The target was Cys-tRNA(Pro)/Cys-tRNA(Cys) deacylase.

Target sequence: MKTNAARLLDSLGIAYSLRDYDVDPDDLSAETVAAKVGMPAEQVFKTLVAKGDRTGVLMAVVPGNAELDLKALARLSGDRKVDTVPLKELQPLTGYIRGGVTALGGKKDYPVFVDETLELFDEVAVSAGVRGTQIVLAPADYLRVTKGKPGPISRPKA

Starting minibinder sequence: RMSEERLERLAYRLLEIILASAKRRGKHVTDAEVERKKAQISALRASGSPSVKASLLERHAEIEAR

Backbone model:
């Protein structure tokens, strides 16, 4: 069954591949996903939903083995403060559940901000919008489709 | 299109992410190894080589092999 994200890419003529993995509901981390799909964790990008005090709801895309830098994100988005949204708000805002969030398509056109390290790779992996499937595609295509604004929004995990 | 200076800065940021991940997983990376890789990245930038990504991927593989 093809996801809405994959259907969007097909409609735009964008090359991509899919990598499926067995979902562990007790470990949804992007690092575990990276191991299961055979890609380095810094090449598997997680999508987080956040809220800026001026911008409202936005999506932030960072390496799976990195943290979202909320202060850097606020500077990039033009907000004084940005916080991740509570888990209970995720599905009402986006239509996605934790571990299956994607900026490729979706319920609303929220602004997308992407960690600029994504541009270093030939291919990156992101959620297809469902648990258990990653989309692998070129960073330039990802930025074009999402209208993502690149910036330095990640930091090393402690 | 990416300038060589921007490419170098992004490569260093990515290296820091990779090194922090390795440390959390108990892999040892010496200061000398870090400085050697940084020097390699700078030398690749100076020569105009597009292989900075390859150098970072080699570093990741070296760390994981330990």
């Amino acid at each position: 069954m093809k996801t809405n994200a994959a259907r969007l890419l097909d409609s735009l003529g964008i090359a991509y591949s899919l990598r499926d993995y067995d979902v562990d509901p007790d470990d949804l981390s992007a690092e575990t996903v990276a191991a299961k799909v055979g890609m380095p964790a810094e090449q598997v990008f997680k999508t987080l939903v956040a809220k800026g005090d001026r911008t409202g709801v936005l999506m932030a895309v960072v390496p799976g083995n990195a943290e979202l830098d909320l202060k850097a994100l606020a500077r990039l988005s033009g907000d004084r403060k940005v916080d991740t949204v509570p888990l209970k708000e995720l599905q009402p805002l986006t239509g996605y559940i934790r571990g299956g969030v994607t900026a490729l398509g979706g319920k609303k056109d929220y602004p997308v901000f992407v960690d600029e390290t994504l541009e270093l790779f030939d291919e990156v992996a992101v959620s297809a919008g469902v648990r258990g499937t990653q989309i692998v595609l070129a960073p330039a295509d990802y930025l074009r489709v999402t209208k993502g604004k690149p910036g330095p929004i990640s930091r090393p995990k402690a | 299109r990416m300038s060589e200076e921007r490419l170098e800065r992004l490569a260093y940021r990515l290296l820091e992410i990779i090194l922090a991940s390795a440390k959390r997983r108990g892999k040892h990376v010496t200061d000398a190894e870090v400085e050697r890789k940084k020097a390699q990245i700078s030398a690749l930038r100076a020569s105009g080589s597009p292989s900075v990504k390859a150098s970072l991927l080699e570093r990741h593989a070296e760390i994981e092999a330990r």

All structures and binding effects described here were predicted by computation, not measured.

Trial 1 applied p.Leu14Ala + p.Ser49Arg to the starting binder, the first parent. Leu14, in helix 1, lay against target Glu42, Thr117, Leu120 and Phe121, while Ser49, in helix 3, had no stable contact. Against the parent, the pair was predicted to make a poorer binder. Ala14 only grazed target Thr117 and Leu120, and Arg49 found no partner, suggesting that hydrophobic contact had been lost without compensation.

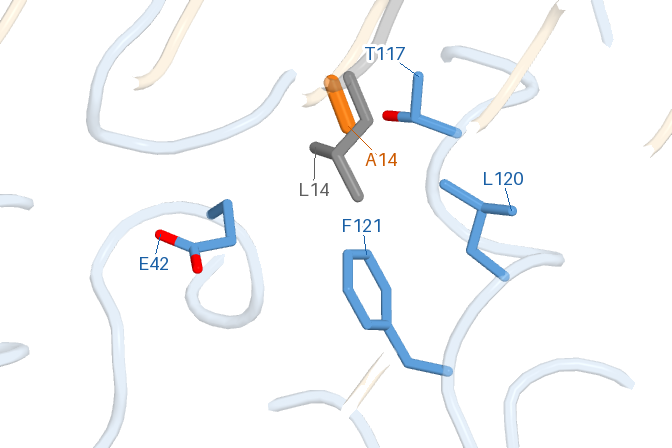
Binder p.Leu14Ala beside target Glu42, Thr117, Leu120 and Phe121, with the old side chain gray, the new one orange and target residues blue. Throughout, dashed lines are the polar contacts of just the one model drawn; only those that persist from model to model count as bonds in the text.

Trial 2 tested p.Met2Ala + p.Ile17Met + p.Lys53Val. Met2, in a loop, touched target Glu119; Ile17, in helix 1, met target Asn65, Ala66 and Pro156; and Lys53, in helix 3, lay on target Leu120 and Phe121 and formed a salt bridge with Asp122. Predicted affinity fell. Ala2 lost its contact, Met17 shifted to target Pro63, Ala66 and Thr117, and Val53 kept the hydrophobic contacts without the bridge. Any of these could have contributed.

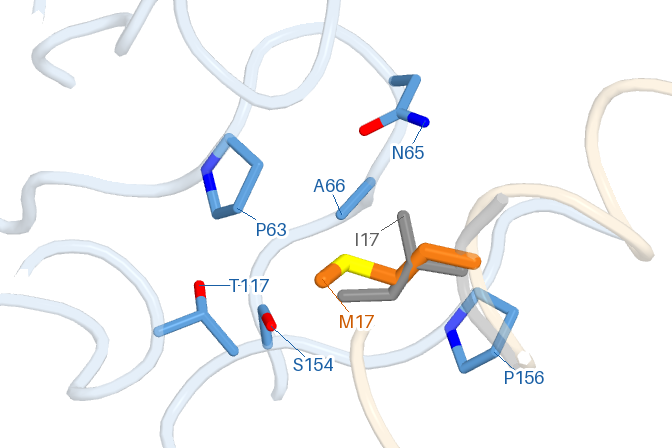
Binder p.Ile17Met near target Pro63, Asn65, Ala66, Thr117 and Pro156.

Trial 3 combined p.Leu10Ser + p.Ile18Phe + p.Lys53Pro. In helix 1, Leu10 touched target Glu116 and Leu120, and Ile18 touched target Glu42; Lys53 bridged to target Asp122. The set was flagged for a possible large affinity loss. The binder could not be placed reliably. Proline may have disrupted helix 3, since it lacks a backbone amide hydrogen, but its effect was not isolated.

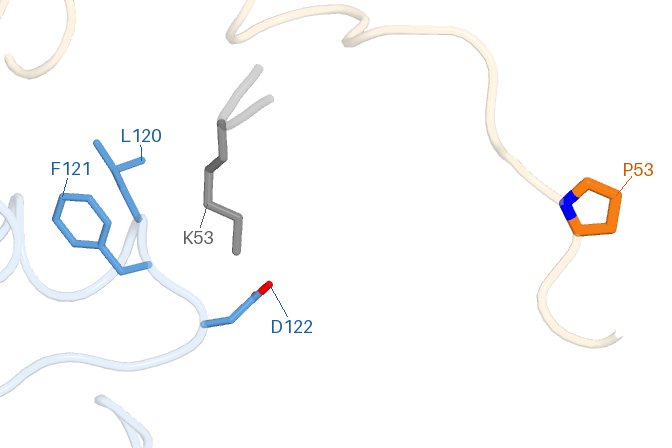
Binder p.Lys53Pro, laid onto the parent's pose, beside target Leu120, Phe121 and Asp122.

Trial 4 introduced p.Glu16Asp + p.Arg45Ser + p.Lys53Gln. Glu16, in helix 1, grazed target Pro156; Arg45, in helix 2, had no lasting contact; and Lys53 met target Leu120, Phe121 and Asp122. The combination was predicted to make a much poorer binder than the parent. No dependable pose emerged, so contacts could not explain the loss.

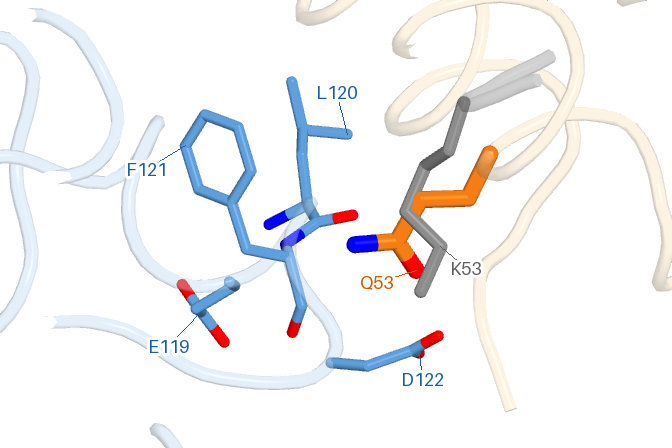
Binder p.Lys53Gln, laid onto the parent's pose, near target Glu119 through Asp122.

Trial 5 made p.Leu10Tyr + p.Arg13Met + p.Leu56Phe. Arg13, in helix 1, formed salt bridges with target Asp115 and Glu116, touched Thr117 and Pro152, and hydrogen-bonded to Ser154. Leu10 met target Glu116 and Leu120, the latter also brushed by Leu56 of helix 3. Computed affinity fell sharply, and the pose was uncertain. Methionine could not supply arginine's charge or hydrogen-bond donors, though crowding by the new rings was also plausible.

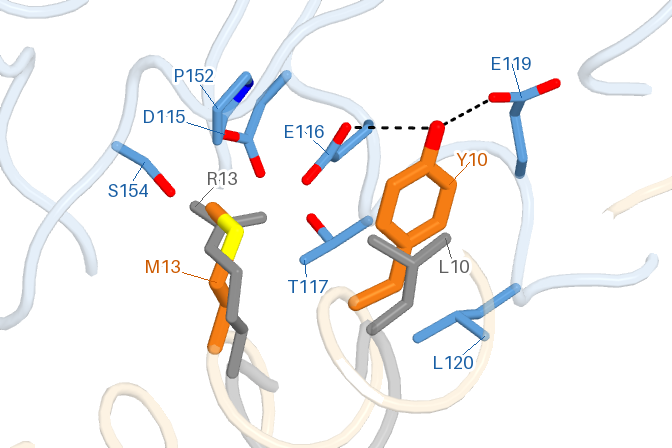
Binder p.Leu10Tyr + p.Arg13Met near target Asp115, Glu116, Leu120 and Ser154.

Trial 6 paired p.Arg13Ile + p.Leu14Trp. Arg13 held target Asp115, Glu116 and Ser154, while Leu14 lay against target Leu120 and Phe121. The prediction flagged a possible large loss of affinity. With no trustworthy pose, the reason could only be inferred: isoleucine removed the polar bonds, and tryptophan may have been too bulky.

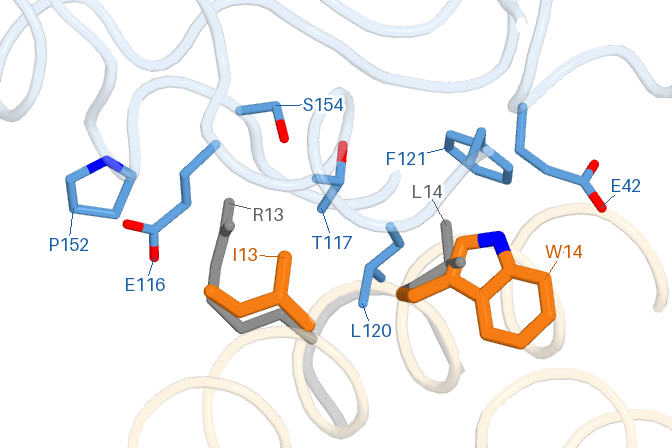
Binder p.Arg13Ile + p.Leu14Trp near target Glu42, Glu116, Leu120, Phe121 and Ser154.

Trial 7 tested p.Glu16Met + p.Ile17Thr. Glu16 skimmed target Pro156, and Ile17 rested on that proline and on target Asn65 and Ala66. The variant was predicted to bind more weakly than the parent. Met16 remained marginal, Thr17 lost the proline contact, and binder Leu14 left target Thr117. The smaller, more polar threonine probably covered this surface less well.

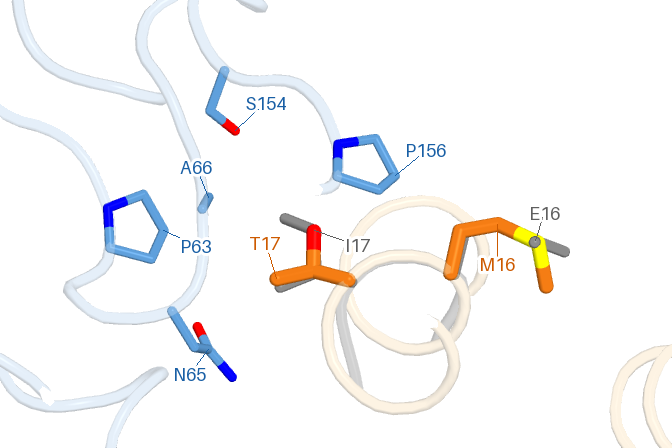
Binder p.Glu16Met + p.Ile17Thr beside target Asn65, Ala66 and Pro156.

Trial 8 introduced p.Ile17Phe + p.Arg24Leu. Ile17 touched target Asn65, Ala66 and Pro156. Arg24, further along helix 1, bridged to target Glu31 and lay against Ala158 and the similarly charged Lys157. Modelled affinity stayed about where it was. Phe17 reached target Pro63, Ala66 and Ser154 through Pro156, while Leu24 shed both the bridge and the charge conflict. Binder Arg13 lost target Glu116, Thr117 and Pro152, so gains and losses may have cancelled.

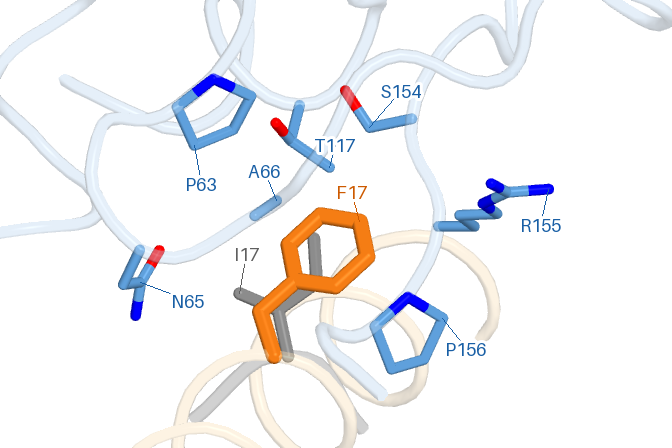
Binder p.Ile17Phe among target Pro63, Ala66, Ser154, Arg155 and Pro156.

Trial 9 made p.Arg13Leu + p.Arg24Asp. Arg13 paired with target Asp115 and Glu116, and Arg24 with target Glu31. The mutations were flagged for a possible steep affinity loss, and the binder's placement was unresolved. Removing positive charges that faced acidic residues, and making one of them negative, probably spoiled the electrostatic match.

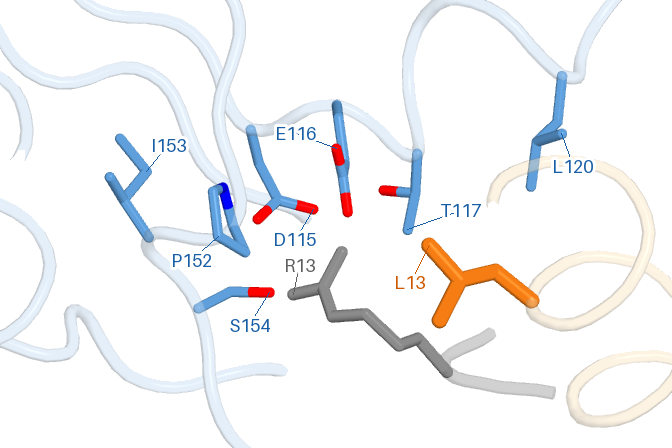
Binder p.Arg13Leu beside target Asp115, Glu116, Pro152 and Ser154.

Trial 10 combined p.Leu10Ser + p.Arg24Trp. Leu10 contacted target Glu116 and Leu120, and Arg24 contacted target Glu31, Lys157 and Ala158. The result was predicted to be a poorer binder than the parent. Ser10 added target Thr117, and Trp24 traded the salt bridge for a hydrogen bond to the target's Ala158 backbone. Binder Arg13 lost its salt bridges, perhaps outweighing a new one between binder Lys37 and target Glu42.

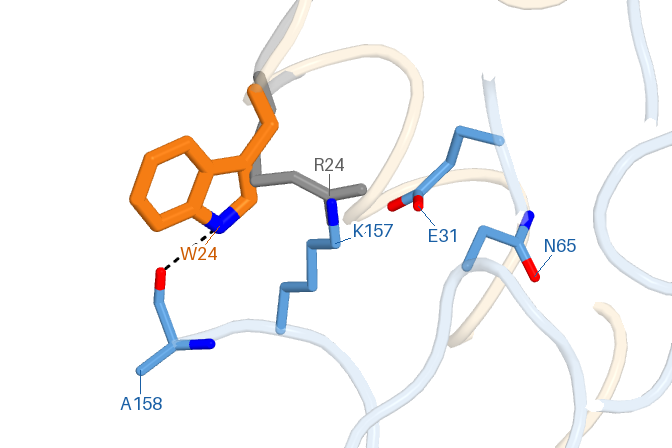
Binder p.Arg24Trp near target Glu31, Asn65, Lys157 and Ala158.

Trial 11 tested p.Leu14Tyr + p.Glu16Tyr. Leu14 sat among target Glu42, Thr117, Leu120 and Phe121, whereas Glu16 scarcely reached target Pro156. Predicted affinity dropped steeply, and no reliable complex was obtained. Together with trial 6, this suggested little room for a large ring at binder position 14, although neither trial changed that position alone.

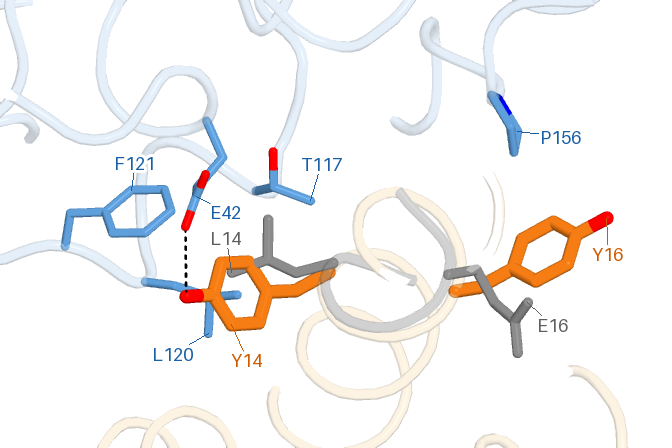
Binder p.Leu14Tyr + p.Glu16Tyr near target Glu42, Leu120, Phe121 and Pro156.

Trial 12 paired p.Ser49Arg + p.Lys53Gln. Ser49 had no regular partner, and Lys53 lay on target Leu120 and Phe121 while bridging to Asp122. The pair was flagged for a possible large affinity gain and became the new parent. Arg49 took over the bridge, touched target Leu120, and hydrogen-bonded to the backbone of Leu120 and Phe121. Gln53 stayed against target Phe121 and bonded to the Asp122 backbone. Each mutation had appeared in a losing set, in trials 1 and 4. They may have cooperated, with glutamine freeing the acidic site for arginine, although the other mutations in those sets clouded the comparison.

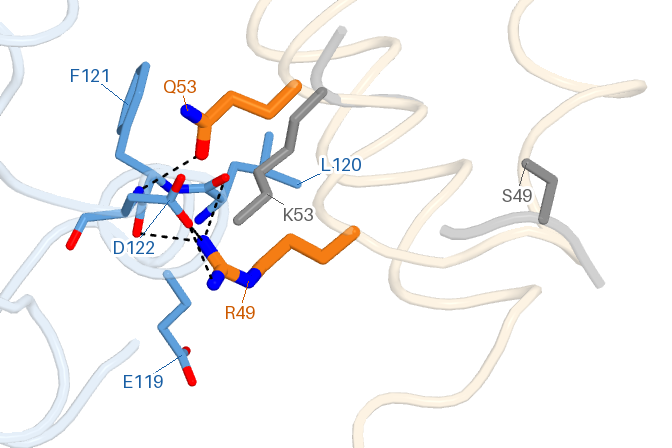
Binder p.Ser49Arg + p.Lys53Gln beside target Leu120, Phe121 and Asp122.

Trial 13 introduced p.Ile18Leu + p.Gln40Thr + p.Glu64Ser. Ile18 touched target Glu42, while Gln40 in helix 2 and Glu64 in helix 3 had no persistent contacts. Against the new parent, the set was predicted to weaken binding. Leu18 still touched target Glu42, and Ser64 hydrogen-bonded to it. Elsewhere, binder Gln53 and Leu57 gained contacts while Leu14, Ser21 and Arg49 lost some, leaving no clear explanation.

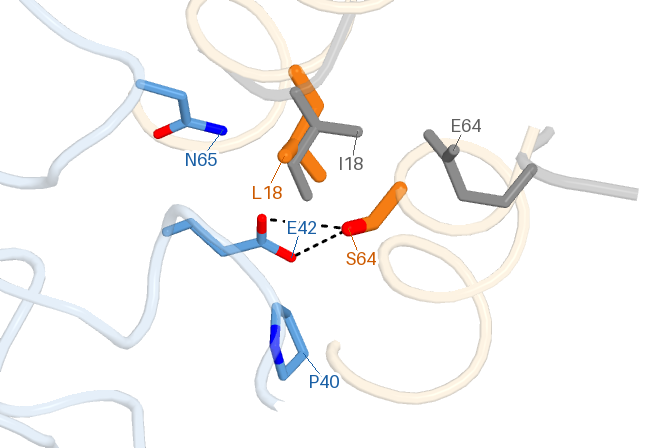
Binder p.Ile18Leu + p.Glu64Ser near target Pro40, Glu42 and Asn65.

Trial 14 made p.Leu10Val + p.Leu14Ala. Leu10 met target Glu116 and Leu120, and Leu14 met target Glu42, Thr117, Leu120 and Phe121. Computed affinity rose, and both mutations were carried forward. Val10 added target Thr117, the only contact Ala14 retained. Binder Gln53 gained a hydrogen bond to target Asp122, and binder Leu57 reached target Pro40, though Arg49 lost its bond to target Phe121. Since the same alanine had featured in the loss in trial 1, its effect probably depended on context: with Val10 and the remodelled helix 3, the binder may have settled differently.

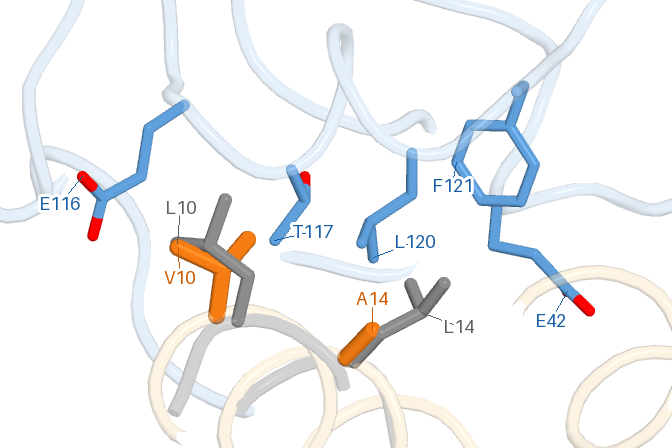
Binder p.Leu10Val + p.Leu14Ala beside target Glu116, Thr117, Leu120 and Phe121.

Trial 15 combined p.Arg24Leu + p.Lys37Met + p.Ser47Glu. Arg24 bridged to target Glu31, bonded to the Asn65 backbone and lay against Lys157 and Ala158. Lys37 and Ser47, in helix 2, had no stable target partners. The set was flagged for a possible affinity gain and became the parent. Leu24 gave up the polar bonds but stayed on target Lys157 and Ala158, while Met37 and Glu47 remained unengaged. Relief of charge repulsion may have helped, but the leucine was never tested alone and had brought no net gain alongside Phe17 in trial 8.

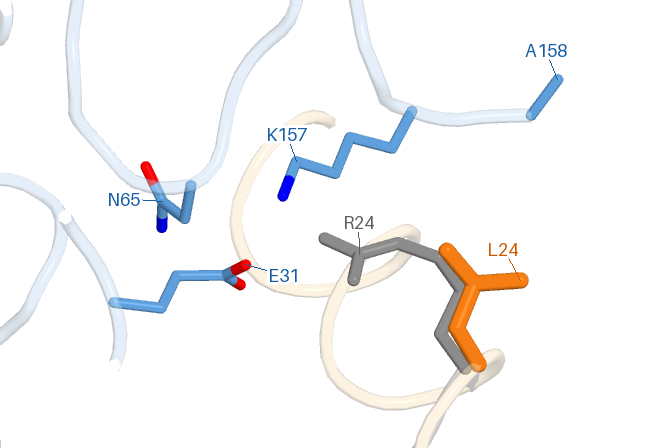
Binder p.Arg24Leu near target Glu31, Asn65, Lys157 and Ala158.

Trial 16 tested p.Glu8Gln + p.Glu16Asp in helix 1. Glu8 made no lasting contact, and Glu16 only brushed target Pro156. Binding was predicted to be essentially unchanged, and the parent was kept. Gln8 and Asp16 were just as peripheral, which probably explained the indifference.

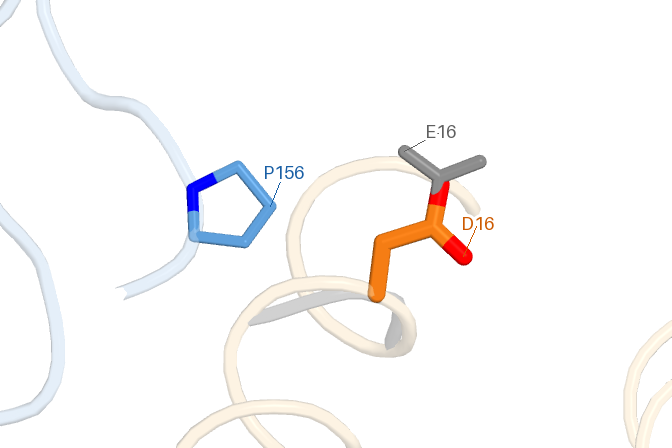
Binder p.Glu16Asp beside target Pro156.

Trial 17 paired p.Leu7Met + p.Arg49Glu. Leu7, in helix 1, grazed target Leu120; Arg49 lay against that leucine, bonded to its backbone and bridged to target Asp122. Predicted affinity fell sharply. Met7 still only grazed the target, while Glu49 disengaged. Charge reversal was the likelier cause, since glutamate would repel the aspartate and could not donate the hydrogen bond.

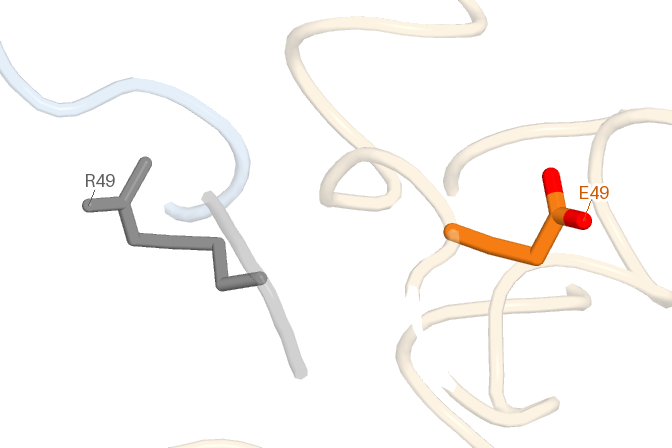
Binder p.Arg49Glu, with the parent laid onto the new pose and no target residue near enough to draw.

Trial 18 introduced p.Glu16Gln + p.Leu57Pro. Glu16 skimmed target Pro156, and Leu57, in helix 3, rested on target Pro40. The variant was predicted to be a far poorer binder than the parent. Gln16 stayed marginal, Pro57 lost contact and the pose shifted. Binder Arg49 let go of target Leu120 and Asp122, although helix 2 picked up contacts. Proline probably distorted the helix that positioned this arginine.

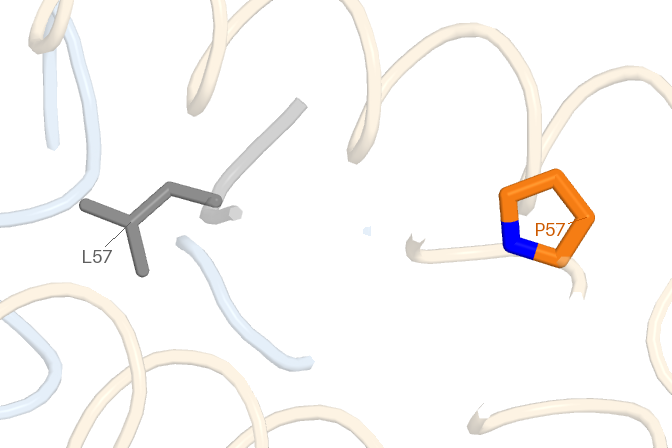
Binder p.Leu57Pro, with the parent laid onto the new pose and no target residue within drawing range.

Trial 19 made p.Ala14Ile + p.Ile18Val. Ala14 lightly touched target Thr117 and Leu120, and Ile18 met target Glu42. Modelled affinity stayed about level, and the parent was retained. Val18 kept its contact, and Ile14 reached target Glu42, Thr117, Leu120 and Phe121. However, binder Gln53 lost a hydrogen bond to target Asp122, and binder Leu56 and Leu57 left target Phe121 and Pro40. Closer packing by helix 1 apparently came at the expense of helix 3.

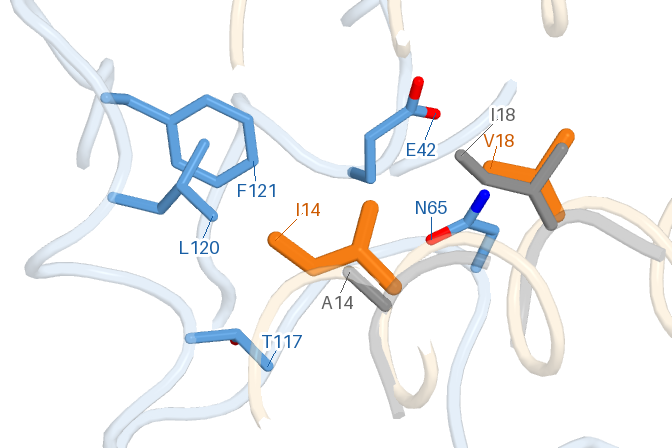
Binder p.Ala14Ile + p.Ile18Val near target Glu42, Thr117, Leu120 and Phe121.

The best design came from trial 15 and was predicted to bind far better than the start, with a confidently modelled interface. It carried p.Leu10Val + p.Leu14Ala + p.Arg24Leu + p.Lys37Met + p.Ser47Glu + p.Ser49Arg + p.Lys53Gln.

Final sequence: RMSEERLERVAYRALEIILASAKLRGKHVTDAEVERMKAQISALRAEGRPSVQASLLERHAEIEAR

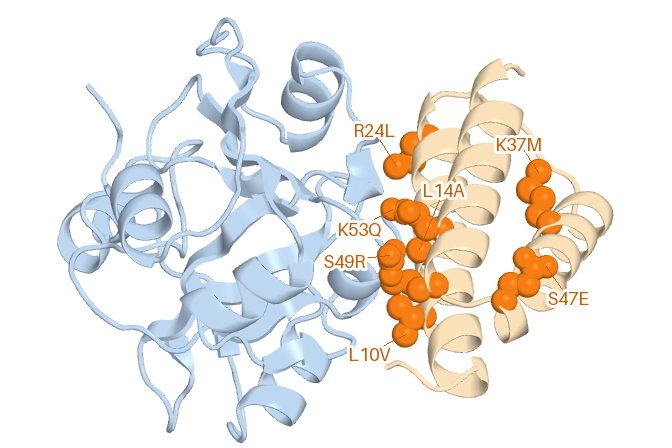
The final complex, with the target pale blue, the binder pale orange and side chains that differ from the start as orange spheres.

Overall, the predictions favored arginines that met the target's acidic residues while also bonding to its backbone. Binder Arg13 did this at target Asp115, Glu116 and Ser154, with binder Arg6 and Arg9 adding salt bridges nearby. Binder Arg49 did so at target Asp122 and Leu120, accompanied by a neutral, hydrogen-bonding Gln53.

Around these anchors, the predictions favored modest aliphatic side chains on the binder: Val10 against target Thr117 and Leu120, alanine or isoleucine at position 14, Ile17 against target Ala66 and Pro156, and Leu24 beside target Lys157. An intact helix 3 presented Leu56, Leu57 and His60 to target Phe121, Pro40 and Glu42. The predictions disfavored variants with hydrophobic replacements for Arg13, an acid at position 49, large rings at position 14 or proline in helix 3, although each of these was tested only alongside other mutations.